# Nanobody designs against FlgN

The target is the bacterial protein FlgN: MNKQDSSLWRDLISNLREQRRHVHALISLSREQTHVLAEADVERLAEITRQQAEHLDEIDVLEHQRKEIIRRVGESMGLRAQPPTLSDCAQIAPEQVSRTLKWLQRELVQEVRQLQMLNERNRTLVNHAAETVNMWLALVVNAAYNQMGYHPQAAAETAVILNAEV

The starting design is a 119-residue nanobody: QVQLAETGGGLVQPGGARTLSCAASESISSLDSMGWYRQAPGKPRELVAEIMNGGSTLYGDSLKGRFTISRDNAANTVNLQMNNLAPEDTALYYCNAFILGDDRLGEYWGQGTQVTVSS

Computed backbone of the complex, before any changes:
């Protein structure tokens, strides 16, 4: 009985630690992505994106497993919440396990927020690159229209239409 | 209950090197992992390095390959080699360990050793 409960707590802690390893790998890939975007290295960007997808797939598997472990903890320990949360499990866990779960939860939230900030920066870099191309296209279109006697307003409207987004 | 003791802190000049050591009160081969965290004043504690019982390692993002974690089974220590130290590396460095056994589950922390980088 105590051995079976210890196995569930061990599995939960191990799951969260493994999620952290994948989040750290994603942070590293997202930092490299920032540099690769600045250099316009399309082949390296594709490889980074593929590796990011692999880590996200592993996190998805771990998240499904975490939910199942938490469900089993709730059944074994008689938790009233359905479905139980990680915080519900930490509340009823032995003191040492509870401290560890709360600490891992805080670390994971902080690391995920760091990853989100890096990904938002990379999205901004992609958007700025697209805007720069659109500005160059507008300049080329304006030069062509001025040579042909077109109004600058028509060229500016054409450039706005060409300002596509992802 | 595992007791961890850090040594090797102190004052270092910029560009310098230092090795931190963490001694454990029981065999480090019986621990699931050991690692180093650091906390600068006013900042959250952050991962520096972790080494698993199987030998795999994980490093914090901001270290730029300057730090290396290793196990010394003969000395029963986990060591952090720090190279090319800069003022931003000034922090209190903590040793940590994880146990995932049936009768002991959780993390254990040392008291920390100060590393100060200044000219």
């Amino acid at each position: 009985m105590n051995k079976q409960d210890s196995s569930l707590w061990r599995d939960l802690i191990s799951n969260l630690r493994e999620q952290r390893r994948h989040v750290h790998a994603l942070i590293s890939l997202s930092r490299e992505q920032t540099h690769v975007l600045a250099e316009a290295d399309v082949e390296r960007l594709a490889e980074i994106t593929r590796q990011q997808a692999e880590h996200l797939d592993e996190i998805d598997v771990l998240e499904h497993q975490r939910k199942e472990i938490i469900r089993r903890v709730g059944e074994s320990m008689g938790l009233r919440a359905q479905p139980p949360t990680l915080s519900d499990c930490a509340q009823i866990a032995p003191e040492q396990v509870s401290r560890t779960l709360k600490w891992l939860q805080r670390e994971l939230v902080q690391e995920v927020r760091q990853l989100q900030m890096l990904n938002e920066r990379n999205r901004t870099l992609v958007n700025h690159a697209a805007e720069t191309v659109n500005m160059w296209l507008a300049l080329v279109v304006n030069a062509a229209y001025n040579q042909m006697g077109y109004h600058p307003q028509a060229a500016a409207e054409t450039a706005v239409i060409l300002n596509a987004e992802v | 209950q595992v007791q961890l003791a850090e040594t090797g802190g102190g004052l270092v000049q910029p560009g310098g090197a230092r090795t931190l050591s963490c001694a454990a009160s029981e065999s480090i081969s019986s621990l699931d992992s050991m690692g180093w965290y650091r906390q600068a004043p006013g900042k959250p504690r952050e991962l520096v390095a972790e080494i698993m019982n199987g030998g795999s390692t994980l490093y914090g993002d901001s270290l730029k390959g300057r730090f290396t974690i290793s196990r010394d089974n003969a000395a029963n220590t986990v060591n952090l080699q720090m190279n090319n130290l800069a003022p931003e590396d000034t922090a209190l460095y903590y040793c940590n360990a994880f146990i995932l056994g049936d009768d002991r589950l959780g993390e254990y922390w040392g008291q920390g050793t100060q590393v100060t980088v200044s000219s």

Residues are numbered sequentially along each chain, not by an antibody scheme. All structures and binding effects here are computed, and none has been measured.

The nanobody lies across a helical, arginine-rich face of FlgN. In CDR3, Phe98 packs against target Arg17 and Trp103, Leu105 meets target Trp9, Arg10 and Val97, and Asp102 pairs with target Arg10. CDR1 Ser33 hydrogen-bonds to target Arg17, while CDR2 Glu50 forms salt bridges with target Arg17 and Arg21. Framework residues extend the interface, with Tyr37 and Trp109 against target Trp103. Each design is compared with the parent sequence, meaning the best so far, and all edits are in the binder.

Design 1. Phe98Thr + Asp102His + Gly106Leu alters CDR3, where Phe98 packs against target Arg17 and Trp103, Asp102 binds target Arg10 and Ser6, and Gly106 grazes target Gln96 and Thr100. The result is a large predicted loss. No reliable pose emerges. Removing both an aromatic ring and a charge pair is a plausible cause, though the edits cannot be separated.

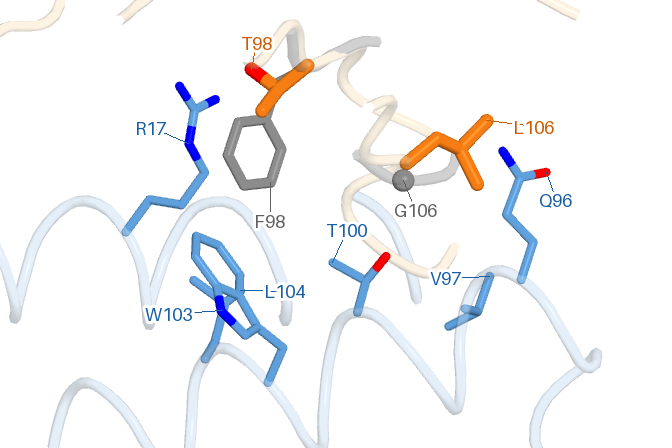
Phe98Thr and Gly106Leu are overlaid on the parent pose near target Arg17, Thr100 and Trp103, with old side chains gray, new ones orange and target residues blue. The close-ups each come from a single predicted structure, whose polar contacts are dashed; the text goes by what most predictions agree on, which may be fewer bonds.

Design 2. Gly54Asn + Gly101Thr replaces glycines in CDR2 and CDR3, neither in steady contact with FlgN. The pair is computed to be favorable and becomes the parent sequence. The new side chains make no steady contact either, but binder Asp32 gains a salt bridge to target Arg17. Replacing flexible glycines may settle the loops, an indirect effect that cannot be assigned to either edit.

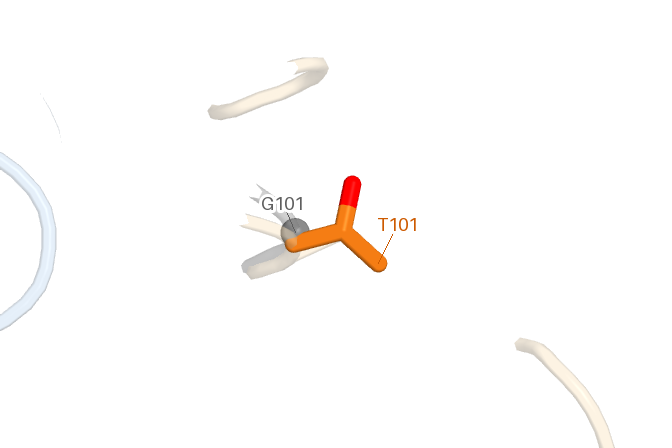
Gly101Thr is shown with no target residue close enough to draw.

Design 3. Leu105Asn + Glu107Ile changes two CDR3 contacts. Leu105 sits against target Ser6, Trp9, Arg10 and Val97. Glu107 hydrogen-bonds through its backbone to target Gln96 and Thr100, makes a further bond to Thr100, and packs on Thr100 and Trp103. A large predicted loss follows, with no dependable pose. An amide probably suits the greasy Trp9 and Val97 patch poorly, and branched isoleucine may disturb the backbone bonds.

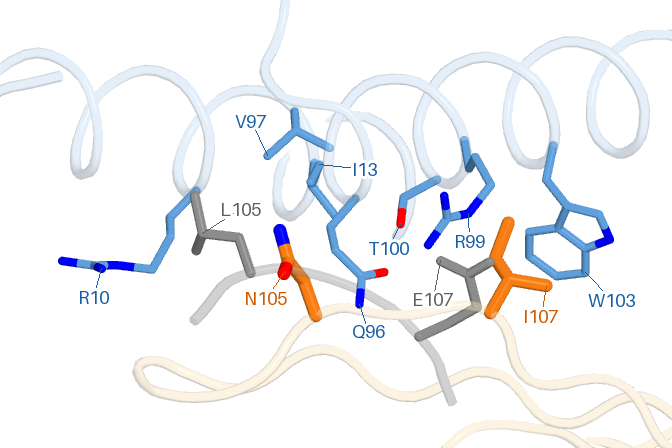
Leu105Asn and Glu107Ile appear with target Arg10, Gln96, Val97, Thr100 and Trp103.

Design 4. Ser33Gln + Asp102Gly + Glu107Arg involves the CDR1 hydrogen bond to target Arg17, the CDR3 salt bridge to target Arg10, and the contacts around target Thr100. It is computed to be strongly unfavorable, and its placement is uncertain. Removing two acids and adding an arginine likely works against a positively charged surface.

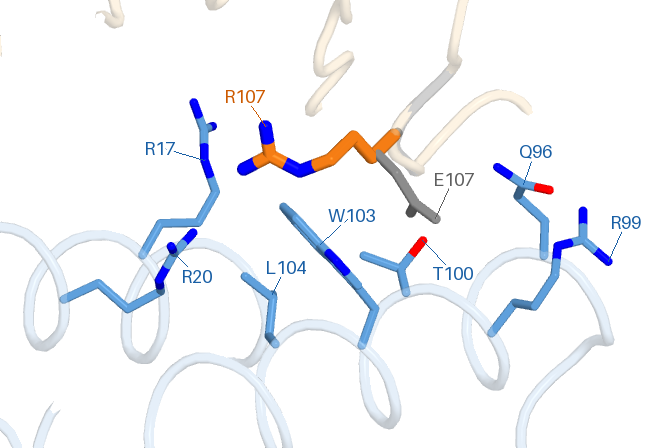
Glu107Arg is overlaid on the parent pose near target Gln96, Arg99, Thr100 and Trp103.

Design 5. Ile99Pro + Leu105Ile pairs a CDR3 residue lacking steady contacts with the leucine on target Ser6, Trp9, Arg10 and Val97. The outcome is a predicted loss. Ile105 keeps Ser6 and Val97 but loses Trp9 and Arg10, and framework Pro44 leaves target Gln110. Pro99 makes no steady contact. Isoleucine branches closer to the backbone than leucine and may fill this patch less well, although the proline could contribute.

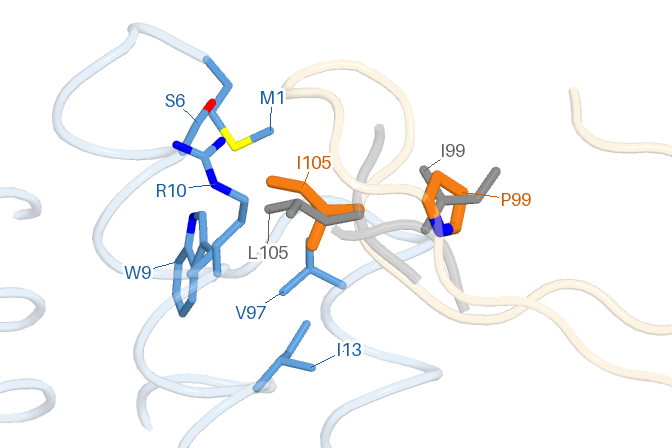
Leu105Ile and Ile99Pro appear with target Ser6, Trp9, Arg10 and Val97.

Design 6. Asp32Tyr + Leu58Ile + Gly106Asp spans all three loops. Asp32 pairs with target Arg17, Leu58 rests on target Arg21 and His24, and Gly106 brushes target Gln96 and Thr100. The combination brings a large predicted loss and no trustworthy pose. Tyrosine cannot replace the charge at 32, and a side chain at 106 may crowd the neighboring helix.

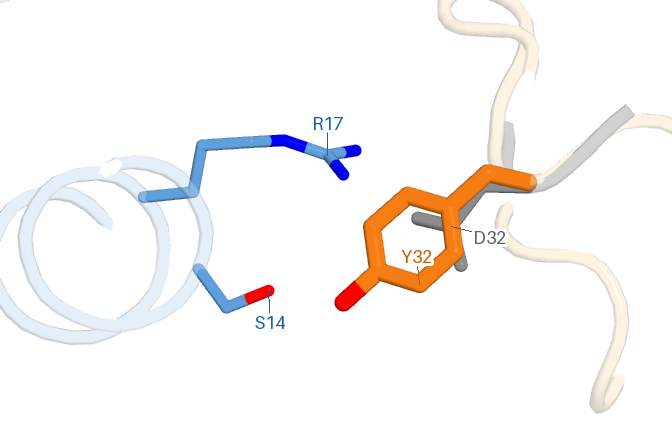
Asp32Tyr is overlaid on the parent pose beside target Ser14 and Arg17.

Design 7. Glu50Ser + Leu58Val + Leu105Lys replaces the CDR2 acid bridging target Arg17 and Arg21, the leucine on target Arg21 and His24, and the leucine on target Trp9, Arg10 and Val97. The predicted loss is large, and no convincing pose is found. Serine gives up the salt bridges, valine has less reach, and lysine would put a positive charge near Arg10. Any of these could be responsible.

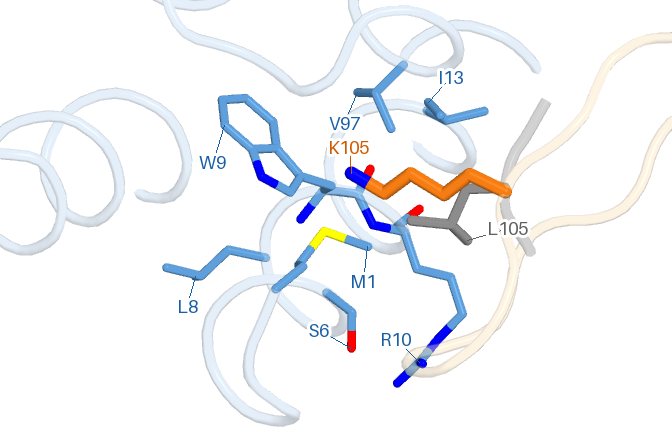
Leu105Lys is overlaid on the parent pose near target Trp9, Arg10 and Val97.

Design 8. Met52Trp + Thr57Asp + Phe98Glu changes two CDR2 residues at target Arg21, where Met52 packs and Thr57 makes only glancing contact, plus the ring on target Arg17 and Trp103. This is computed to be strongly unfavorable, with the binding pose unresolved. Despite the nearby arginine, position 98 probably needs nonpolar surface more than charge. Tryptophan may also be too bulky at 52.

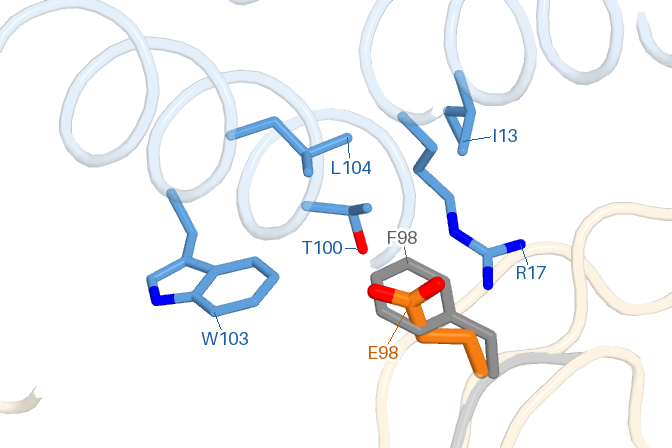
Phe98Glu is overlaid on the parent pose near target Ile13, Arg17 and Trp103.

Design 9. Asp32Trp + Phe98Tyr edits two neighbors of target Arg17, one forming a salt bridge and the other also packing on target Trp103. A large loss is predicted, and the model cannot place the binder with confidence. Tryptophan removes the charge pair, while tyrosine's hydroxyl may fit poorly in a nonpolar site.

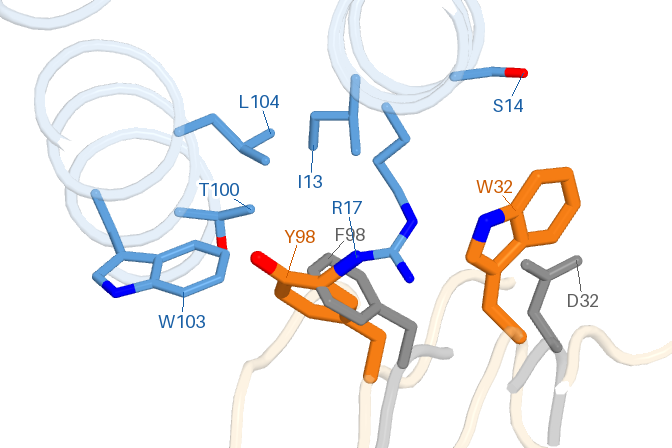
Phe98Tyr and Asp32Trp appear with target Ile13, Ser14, Arg17 and Trp103.

Design 10. Ser56Asp + Ile99Pro + Glu107Asn changes a CDR2 serine that skims target Arg21, the isoleucine without steady contacts, and the glutamate against target Gln96, Thr100 and Trp103. It gives a predicted gain, and all three edits enter the parent sequence. Asn107 keeps both backbone hydrogen bonds and the packing, while Asp56 and Pro99 make no steady contact. Binder Glu50 loses its bridge to target Arg21. The contacts do not explain the gain, though proline may stiffen CDR3 and Asp56 may complement the target's charge from a distance. Proline's presence here also points toward Leu105Ile as the problem in design 5.

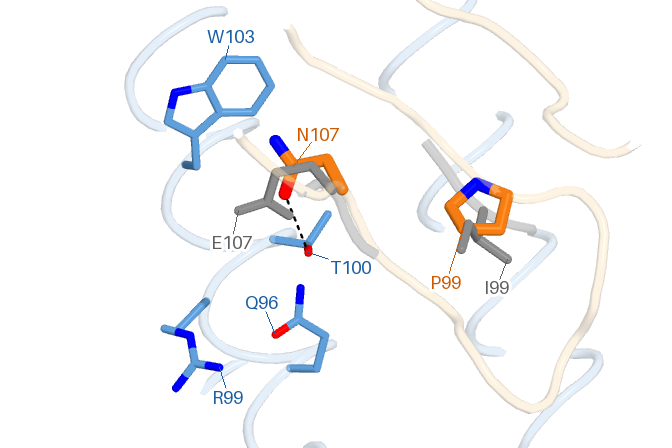
Glu107Asn and Ile99Pro appear with target Gln96, Arg99, Thr100 and Trp103.

Design 11. Phe98Tyr + Leu105Ile + Gly106Leu stays within CDR3. Phe98 now packs on target Ile13, Arg17, Thr100 and Trp103, Leu105 holds the patch around target Trp9, and Gly106 lightly touches target Ile13, Gln96 and Thr100. The set is computed to be strongly unfavorable and yields no reliable pose. Two of the edits are conservative, so exact shape may matter here, although added bulk at 106 could also account for the result.

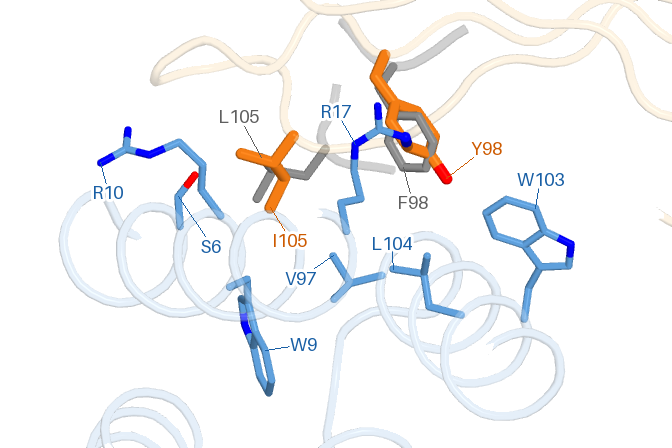
Leu105Ile and Phe98Tyr appear with target Trp9, Arg10, Arg17, Val97 and Trp103.

Design 12. Asp32Asn + Gly106Ser + Asn107Ser changes the acid paired with target Arg17 and two adjacent CDR3 residues along target Gln96 and Thr100, with Asn107 also on target Trp103. The outcome is a large predicted loss. Asn32 keeps only a hydrogen bond to Arg17. Ser106 bonds to and packs on Gln96, but Ser107 loses the backbone bonds and hardly reaches Thr100, and binder Tyr108 leaves Gln96. The new bond apparently cannot offset these losses.

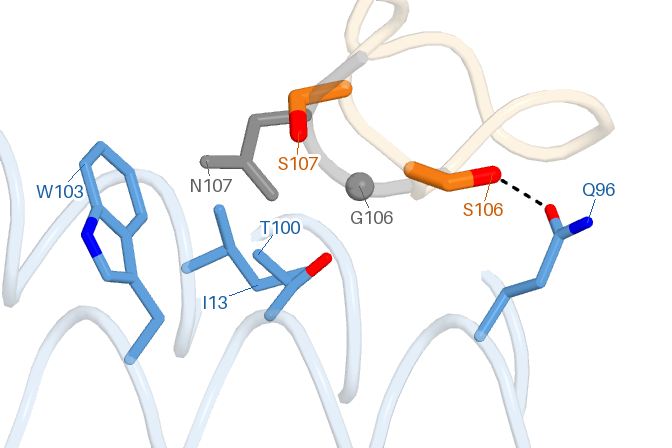
Asn107Ser and Gly106Ser appear with target Ile13, Gln96, Thr100 and Trp103.

Design 13. Asn54Asp + Pro99Ile + Asn107Glu adds a CDR2 acid and restores two starting residues. Of the three old residues, only Asn107 steadily contacts the target, at Gln96, Thr100 and Trp103. The predicted loss is large. Asp54 and Ile99 make no steady contact, and Glu107 keeps Gln96 and Trp103 but loses Thr100. Binder Asp32 loses target Arg17, and binder Phe98 loses target Ile13 and Thr100. Binder Leu100 and Asp102 gain contacts with target Arg17 and Ser6, respectively, suggesting that CDR3 shifts. Earlier parents carry Ile99 and Glu107, so Asp54 may share the blame.

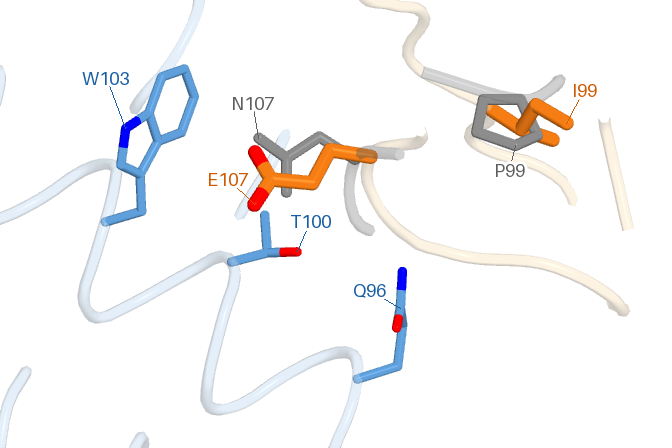
Asn107Glu and Pro99Ile appear with target Gln96, Thr100 and Trp103.

Design 14. Phe98Gln + Gly106Thr replaces the ring among target Ile13, Arg17, Thr100 and Trp103 and the glycine lying lightly against the same area. It is computed to be strongly unfavorable, leaving no credible pose. Glutamine probably cannot reproduce the ring's broad packing, and threonine may restrict the loop at 106.

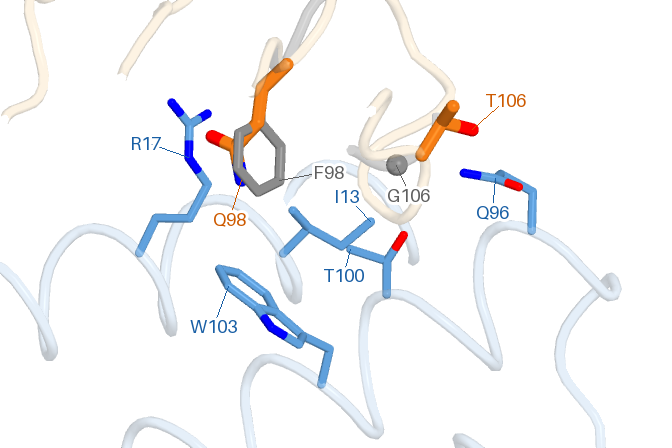
Phe98Gln and Gly106Thr are overlaid on the parent pose near target Ile13, Arg17, Gln96, Thr100 and Trp103.

Design 15. Asp32Val + Tyr59Trp + Asp102Glu changes the acids paired with target Arg17 and Arg10, along with a CDR2 tyrosine that grazes target His24. A large predicted loss results. Val32 scarcely meets Arg17, Trp59 still only grazes His24, and Glu102 trades target Ser6 and Arg10 for packing on target Lys3. Binder Asp61 and Asn107 also lose their packing on target Ile27 and Trp103, respectively. Both edited salt bridges are gone, and the one at 102 seems to depend on side-chain length as well as charge.

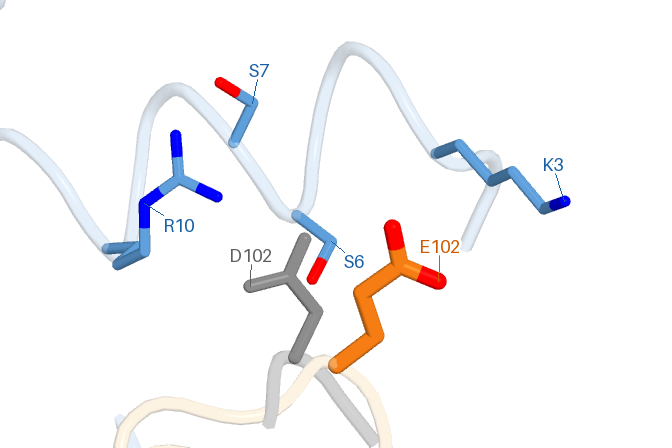
Asp102Glu appears with target Lys3, Ser6, Ser7 and Arg10.

The best overall is design 10, which carries Gly54Asn + Ser56Asp + Ile99Pro + Gly101Thr + Glu107Asn. It shows a predicted gain over the start, and its modelled interface is moderately confident.

Its sequence is: QVQLAETGGGLVQPGGARTLSCAASESISSLDSMGWYRQAPGKPRELVAEIMNNGDTLYGDSLKGRFTISRDNAANTVNLQMNNLAPEDTALYYCNAFPLTDDRLGNYWGQGTQVTVSS

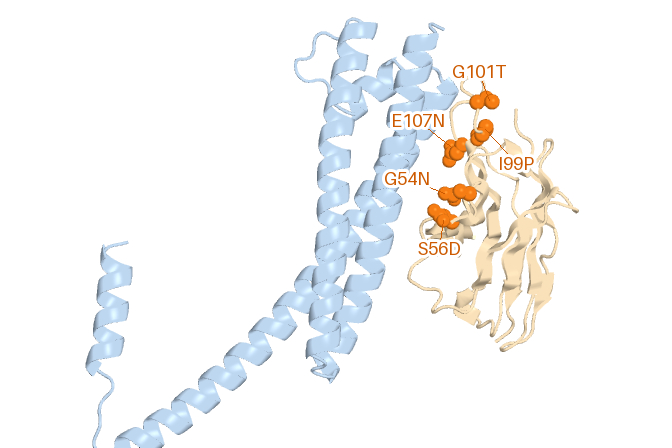
The final complex shows FlgN in pale blue and the nanobody in pale orange, with side chains that differ from the start as orange spheres.

No edit is tested alone, so the preferences at individual positions are inferences. The predictions favor acids facing the target's arginines: binder Asp32 and Glu50 at Arg17, the short Asp102 at Arg10, and the unedited Asp61 at Arg31. They also favor well-fitted nonpolar side chains, with binder Phe98 among target Ile13, Arg17, Thr100 and Trp103, Leu105 on target Trp9 and Val97, and Leu58 on target Arg21 and His24. Binder position 107 does best with its backbone bonded to target Gln96 and Thr100, as asparagine allows, next to a glycine at 106. The unedited framework residues Tyr37 and Trp109 complete the packing around target Trp103.

The predictions argue against neutralizing the arginine-facing acids, adding positive charge to CDR3, enlarging Gly106, or replacing Phe98 or Leu105 even with close relatives. Both predicted gains preserve these residues and come from designs that mostly edit loop positions with little direct target contact.